Nanobody replacements against a NIPSNAP family protein

The target was a NIPSNAP family protein from Oscillospiraceae bacterium: MMYEVRIYRAKEGKFDKICNRFSDGTLRIFEKLNIEVTDFWIDKNKGVLVYVCKFDDIADQAKKWGLFSGDPEWKDLKMKSEENGPLLESIESFNMERAPFFNSK

The starting nanobody, numbered sequentially like the target, was: QVQLVESGGGLVQAGGSLRLSCAASGRTANILYMGWFRQAPGKEREFVAAILWESDGTYYADSVKGRFTISRDNAKNTVYLQMNSLKPEDTAVYYCAAYGPYFASDGNDNLMYWGQGTQVTVSS

A model of the two together, with the target as the first chain:
Amino acid sequence: MMYEVRIYRAKEGKFDKICNRFSDGTLRIFEKLNIEVTDFWIDKNKGVLVYVCKFDDIADQAKKWGLFSGDPEWKDLKMKSEENGPLLESIESFNMERAPFFNSK
Amino acid sequence: QVQLVESGGGLVQAGGSLRLSCAASGRTANILYMGWFRQAPGKEREFVAAILWESDGTYYADSVKGRFTISRDNAKNTVYLQMNSLKPEDTAVYYCAAYGPYFASDGNDNLMYWGQGTQVTVSS
Repeated sequence: MMYEVRIYRAKEGKFDKICNRFSDGTLRIFEKLNIEVTDFWIDKNKGVLVYVCKFDDIADQAKKWGLFSGDPEWKDLKMKSEENGPLLESIESFNMERAPFFNSK
Repeated sequence: QVQLVESGGGLVQAGGSLRLSCAASGRTANILYMGWFRQAPGKEREFVAAILWESDGTYYADSVKGRFTISRDNAKNTVYLQMNSLKPEDTAVYYCAAYGPYFASDGNDNLMYWGQGTQVTVSS
């Protein structure tokens, strides 16, 4: 069992649009492809969002992100949302495990 | 950015073998893994195999286990897919993929970088 933390940093003026892309489509596509999101956080002032995905292992992660990246519904959603340029400055990713010293709520 | 160039595709008879290569160039230092996907006409793209870039982890789809072997040469930034005992159902465009960090200038699709694909055709 492994987790991936993703940190999105929005381009100036694009934060609401990236949040809307998640709510209007991306999260449903994740559900379609069985990409489990366990946590989702935002910092609206800095234009940052963080979310955590859960995978069985690296193979599960590779398969699911590959399917997502090649998904026609995702390609259409991305193209339409970025018709006026990219929304994101960067995405960082860290493969992680739950910390043994903390019981999450 | 990461650029991926596939080679080694072609026409082969059933039971035969092919070896695909994928050379990575550009910002390759932070690649986490590379792998292969394939897409047959009228079908969705499917996972074939992946290899971790800094360790010995390899992963395969059930449909290719025992027939395909993924390997890498880190000095050449190259991943190989040895395909043995090929079947007509292996016919597809094979895409190399890399998983690495995203920056706006890189144009990657959700941390995935893709090659242009190489055609593999297995005749009966």

All structures and binding effects here were computed, not measured.

The first mutant, P101V, was predicted to be tolerated, with no real gain. CDR3 Pro101 had no steady contact, and valine only grazed target Ser93, Phe94 and Asn95. New hydrogen bonds from binder Tyr33 and Ala104 made little difference, so the starting design remained the template.

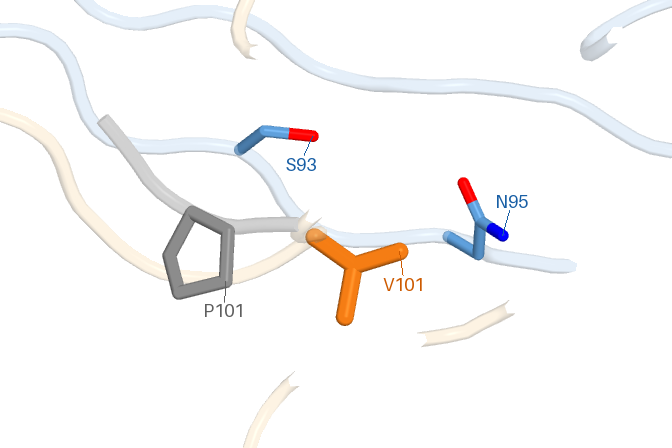
P101V near target Ser93 and Asn95, with the old binder laid onto the new pose; in close-ups the old side chain is gray, the new one orange and the target blue. Dashes in these pictures mark polar contacts in a single prediction; the text counts only contacts that most of the models share.

Y33R/Y102F was predicted to be severely damaging. CDR1 Tyr33 had rested on target Ile58 and Ala62, and CDR3 Tyr102 on target Leu88, Ser90 and Ile91. A charge may suit the first, nonpolar patch poorly, but the mutant could not be placed reliably and neither replacement was isolated.

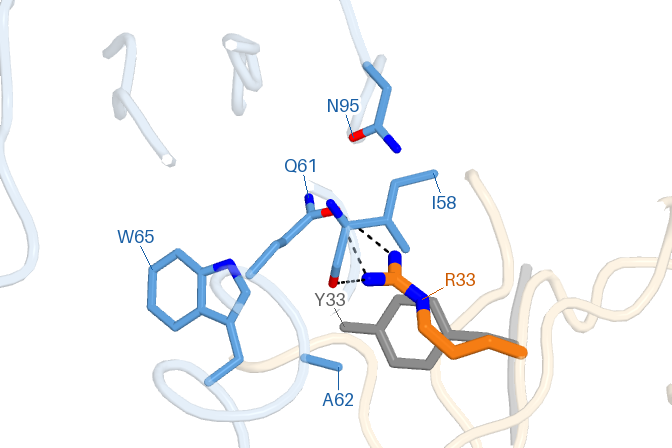
Y33R with target Ile58, Ala62 and Trp65.

Y59V/Y102S/D109Q left predicted affinity about the same. In CDR2, Val59 kept target Ala59 but lost Ile58, and binder Ser102 gave up the tyrosine's packing. Binder Gln109 leaned on target Leu88, whereas the aspartate had only brushed Trp74 and Lys78. Losses and gains may have cancelled, and the template stayed.

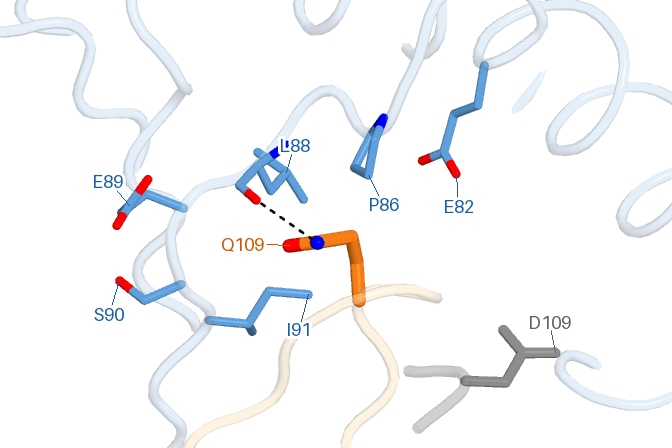
D109Q near target Glu82, Leu88 and Ile91, with the old binder laid onto the new pose.

With Y59F/Y99W/Y102R, the modelled interaction got weaker. CDR3 Tyr99 had hydrogen-bonded to target Glu4 and Arg6 and packed against Trp65; tryptophan met Ala62 instead. Binder Phe59 held only target Ile58, and Arg102 scarcely reached the target's 91–93 strand. The pose shifted and lost framework contacts, perhaps to accommodate the larger side chains.

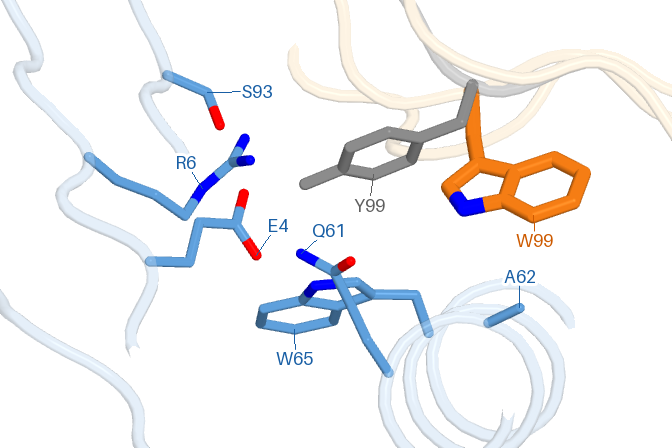
Y99W with target Glu4, Arg6, Ala62 and Trp65.

Predicted affinity was lower for Y99L/L111E. Binder Leu111 had packed against target Arg6 and Ile91, and glutamate traded this for a salt bridge to Arg6. Binder Leu99 merely skimmed target Ala62, and both it and binder Met112 lost target Trp65. The charge pair apparently could not compensate.

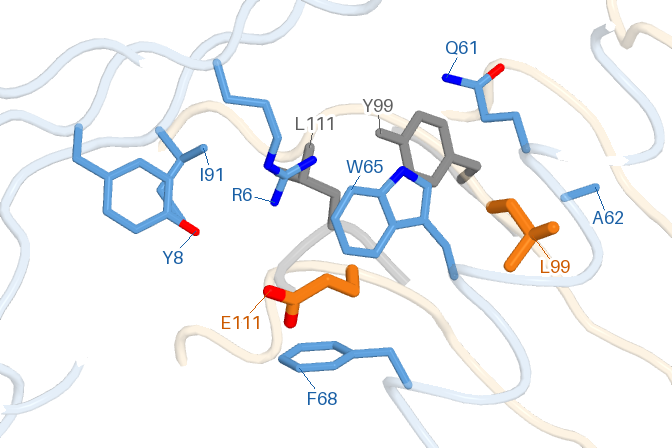
Y99L/L111E with target Arg6, Ala62, Trp65 and Ile91.

S105D/N110D was predicted to be advantageous and became the template. In CDR3, Asp110 kept the asparagine's packing on target Phe68, settled against Ser69, and hydrogen-bonded to Ser69 and Trp74. A carboxylate is a good acceptor for such hydroxyl and indole donors. Binder position 105 had no steady contact before or after, so Asp110 seemed the likelier contributor, though it was not tested alone.

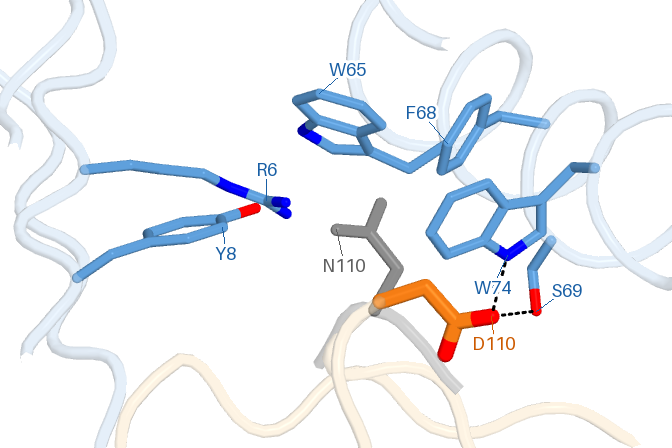
N110D with target Phe68, Ser69 and Trp74.

Y99W/F103E/D109P lowered predicted affinity sharply, leaving no trustworthy pose. Binder Phe103 had no steady contact in this template, but Asp109 now formed a salt bridge with target Arg21 and lay against Trp74 and Lys78. Proline removed that charge and would constrain the loop, while tryptophan removed the hydrogen-bonding hydroxyl of binder Tyr99. Either could have mattered.

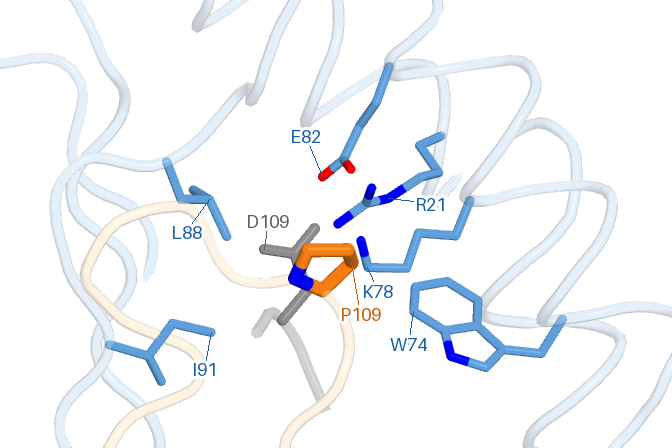
D109P near target Arg21, Trp74 and Lys78, with the mutant laid onto the earlier pose.

Y99M alone made the modelled interaction stronger and was carried forward. Methionine kept the packing on target Trp65 but surrendered the tyrosine's hydrogen bonds to Glu4, Arg6 and Ser93, so these were dispensable. Binder Tyr102 gained backbone pairing with target Ser93, and binder Phe103 settled on target Ser90 and Glu92. A slimmer, flexible side chain may have let CDR3 sit better along that strand.

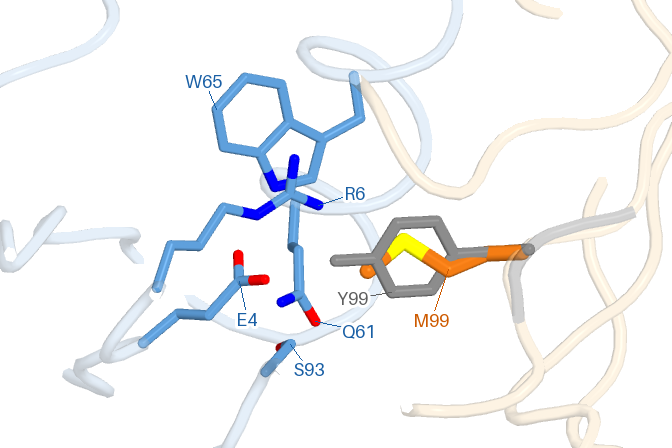
Y99M with target Glu4, Arg6, Trp65 and Ser93.

For F103M/A104R, predicted affinity was lower. Binder Met103 kept target Glu92 but lost Ser90, while Arg104 preserved the alanine's backbone bond to target Ile91 and added packing there. The cost may have lain elsewhere in the loop, where Met99, Gly107 and Asp109 lost target Trp65, Lys78 and Trp74, respectively.

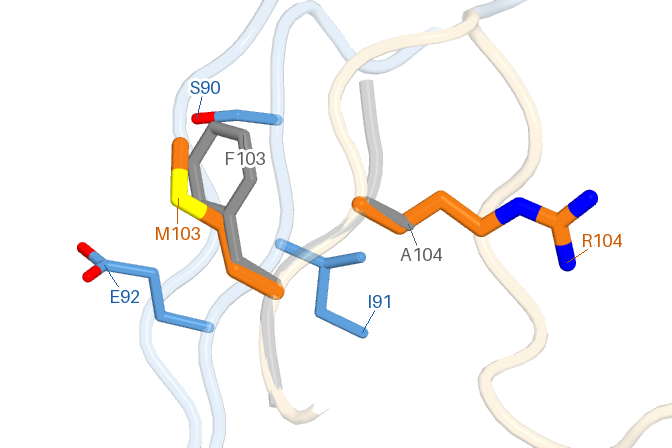
F103M/A104R with target Ser90, Ile91 and Glu92.

A104N/D105E/L111F weakened the modelled interaction greatly. Binder positions 104 and 105 touched the target much as before, and Phe111 extended the leucine's contact from target Ile91 to Arg6 and Ser93. However, binder Asp110 lost target Phe68 and a backbone hydrogen bond to Arg6, suggesting that the ring disturbed its neighbour.

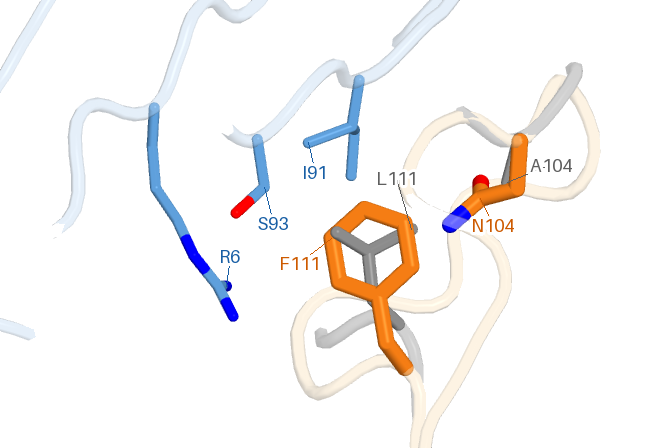
A104N/L111F with target Arg6, Ile91 and Ser93.

D105Y/L111I was predicted to be highly damaging. Binder Tyr105 lost the aspartate's faint contact with target Glu89 and Ser90, and Ile111 lay on target Arg6 instead of Ile91. Binder Tyr102 and Asp110 lost their hydrogen bonds to target Ser93 and Trp74. Branching nearer the backbone at 111, or losing the charge at 105, might have unsettled the loop.

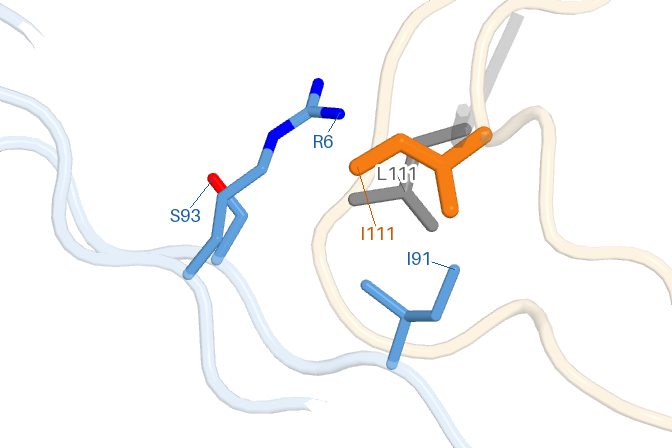
L111I with target Arg6, Ile91 and Ser93.

Y102T/A104L/L111F gave lower predicted affinity. Binder Thr102 and Leu104 kept their backbone bonds to target Ser93 and Ile91 and added packing, while Phe111 spread across target Arg6 and residues 91–93. Yet binder Asp110 lost its bonds to target Arg6 and Trp74. Once more, extra packing at 111 seemed to come at its neighbour's expense.

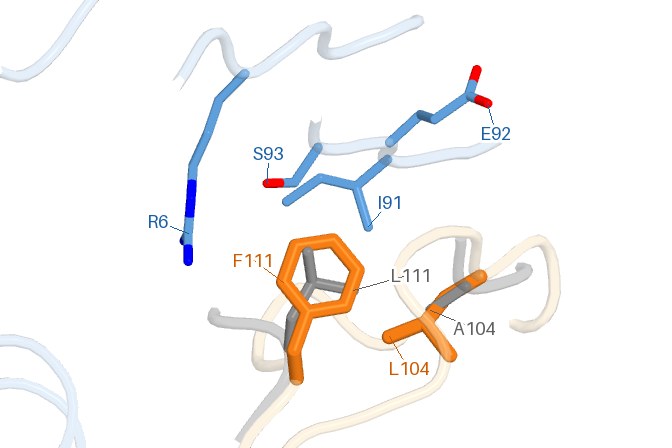
A104L/L111F with target Arg6, Ile91, Glu92 and Ser93.

The modelled interaction got weaker with M99K/F103V/A104R. Binder Lys99 kept target Trp65 and formed a salt bridge with Glu4, but sat close to the like-charged Arg6. Binder Val103 took over the backbone bond to target Ile91, Arg104 paired with target Glu89, and Tyr102 lost target Ser93. Repulsion and poorer strand pairing may have outweighed the salt bridges.

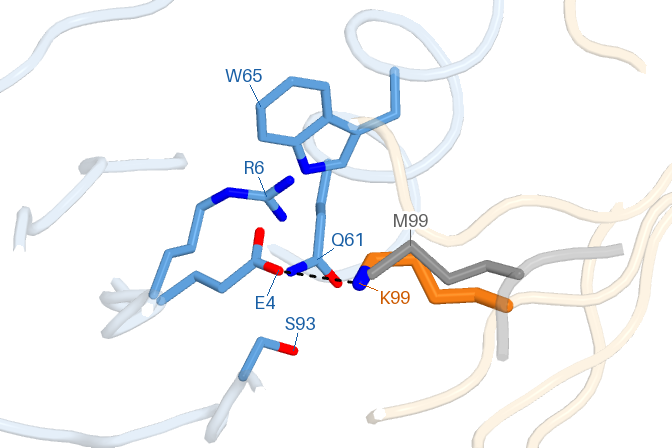
M99K with target Glu4, Arg6 and Trp65.

D105L/G107Y made predicted affinity much lower. Binder Leu105, like the aspartate, hardly met target Glu89 and Ser90. Gly107 had hydrogen-bonded through its backbone to target Lys78, whereas tyrosine only brushed Leu88 and Ile91; binder Asp110 also lost target Trp74. Glycine may permit a turn that larger residues resist.

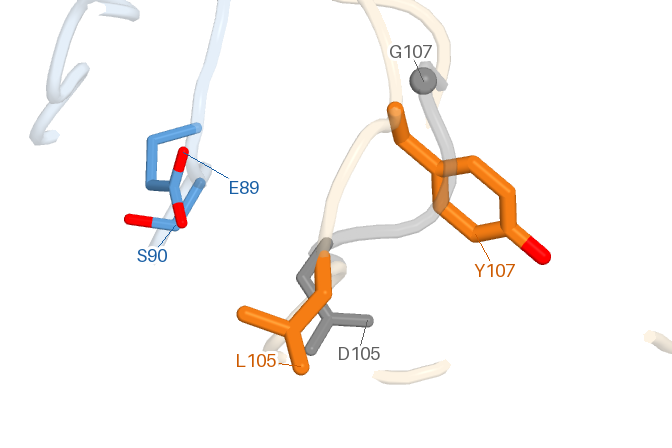
D105L/G107Y with target Glu89 and Ser90.

With L52T/F103M/D109A, the modelled interaction became far weaker. CDR2 Thr52 still touched target Ile58, and binder Met103 exchanged packing for a backbone bond to target Ile91. Binder Ala109 stayed against target Trp74 and Lys78 but lost the aspartate's salt bridges to Arg21 and Lys78, backbone bond to Tyr8 and packing on Leu88. That looked the likeliest cost, although glutamine had been tolerated in a mutant made before these salt bridges appeared.

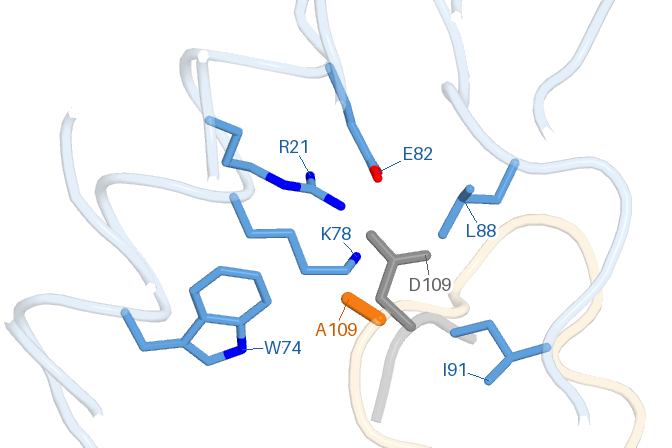
D109A with target Arg21, Trp74, Lys78 and Leu88.

M99A was predicted to be damaging. Alanine was too short to reach target Trp65 and had no steady contact. Methionine's advantage therefore seemed to involve its own packing, beyond simply removing the tyrosine's bulk.

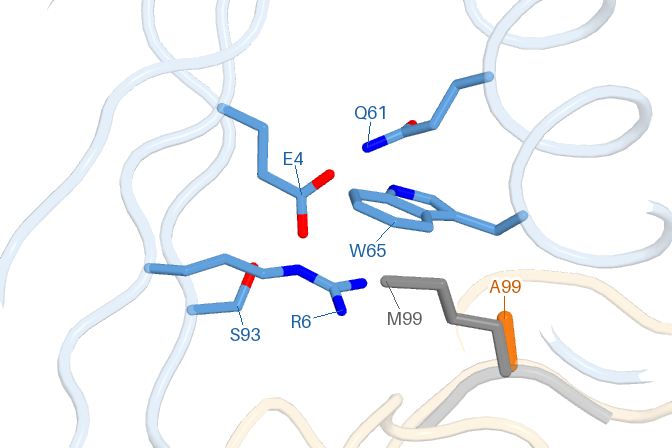
M99A with target Arg6 and Trp65.

A104R by itself lowered predicted affinity. Its backbone bond to target Ile91 survived, but binder Gly107, Asp109 and Asp110 lost contacts with target Lys78, Trp74 and Arg6, respectively. The larger side chain apparently disturbed the loop downstream, which could also account for the earlier F103M/A104R result.

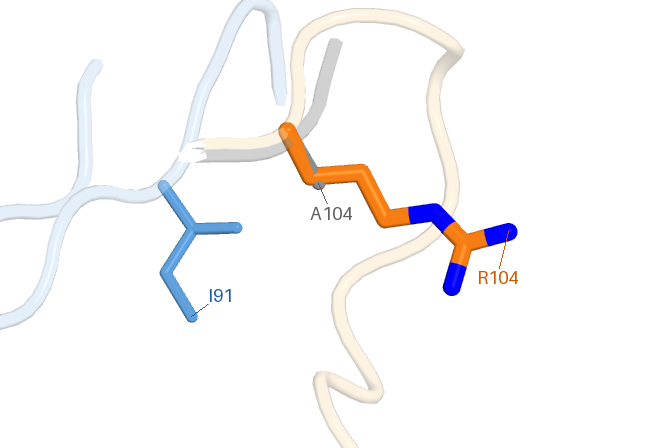
A104R with target Ile91.

Predicted affinity was higher for N30D/P101V/F103M, which became the template. CDR1 position 30 had no steady contact either way. Binder Val101, which has the backbone NH that proline lacks, took over pairing with target Ser93 from Tyr102. Binder Met103 packed on target Ser90 and Ile91 and inherited Ala104's backbone bond to Ile91. Binder Asp105 now paired with the backbone of target Glu89 and formed a salt bridge with Lys11, though binder Asp109 lost its bridge to target Lys78. The shifted strand register plausibly explained the gain, but no single replacement could be credited.

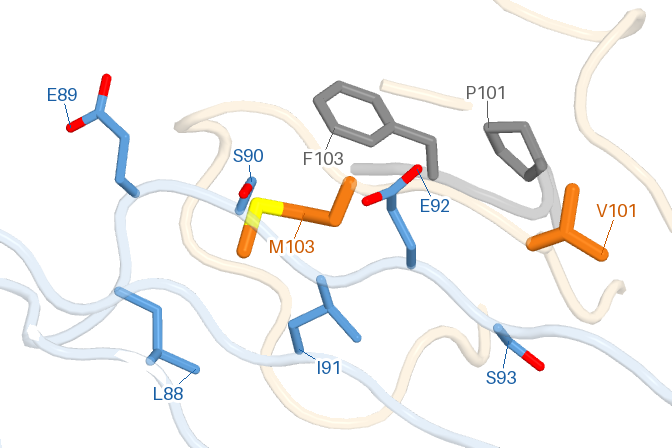
P101V/F103M along target residues Leu88 to Ser93.

V101T left the modelled interaction essentially unchanged and was not adopted. Threonine has a similar shape and kept the backbone bond to target Ser93, suggesting that the main chain mattered more here than side-chain polarity.

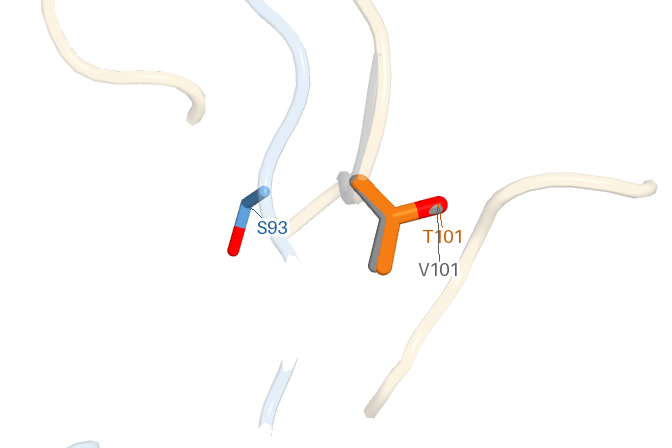
V101T with target Ser93.

The best design overall carried N30D/Y99M/P101V/F103M/S105D/N110D, with a confidently modelled interface and much higher predicted affinity than the start: QVQLVESGGGLVQAGGSLRLSCAASGRTADILYMGWFRQAPGKEREFVAAILWESDGTYYADSVKGRFTISRDNAKNTVYLQMNSLKPEDTAVYYCAAMGVYMADDGNDDLMYWGQGTQVTVSS

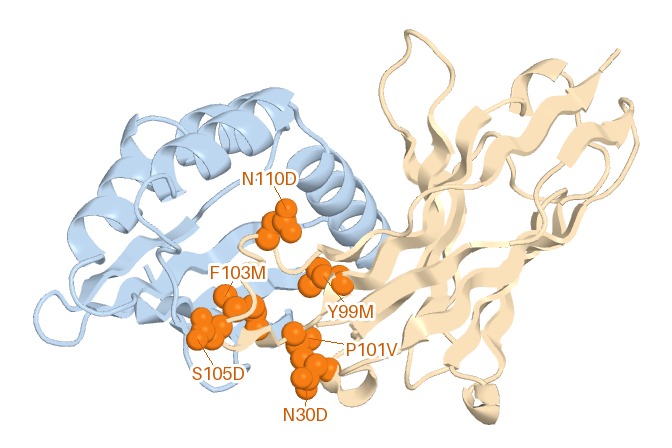
The final complex, with the target pale blue, the binder pale orange and side chains that differ from the start as orange spheres.

For this target, the predictions favored a CDR3 running along the 89–93 strand, with the backbones of binder Val101 (or threonine), Met103 and Asp105 paired to target Ser93, Ile91 and Glu89. They favored flexible, nonpolar methionine at binder position 99 against target Trp65, leucine at 111 against target Arg6 and Ile91, and small residues at 104 and 107. Aspartates suited binder positions 105, 109 and 110, facing target Lys11, Arg21 and the Ser69/Trp74 pair, respectively. Binder Tyr33, Phe37, Phe47, Leu52, Tyr59, Met112 and Trp114 supplied largely nonpolar cover for the target's 58–69 helix, though none was tested alone.

The predictions argued against arginine at binder position 104 and alanine at 99 and, less directly, against other substitutes for Met99, replacing Leu111 or Gly107, charging position 33, or stripping the final loop's aspartates. Extra packing or a new salt bridge was generally a poor trade when the rest of CDR3 lost its hold.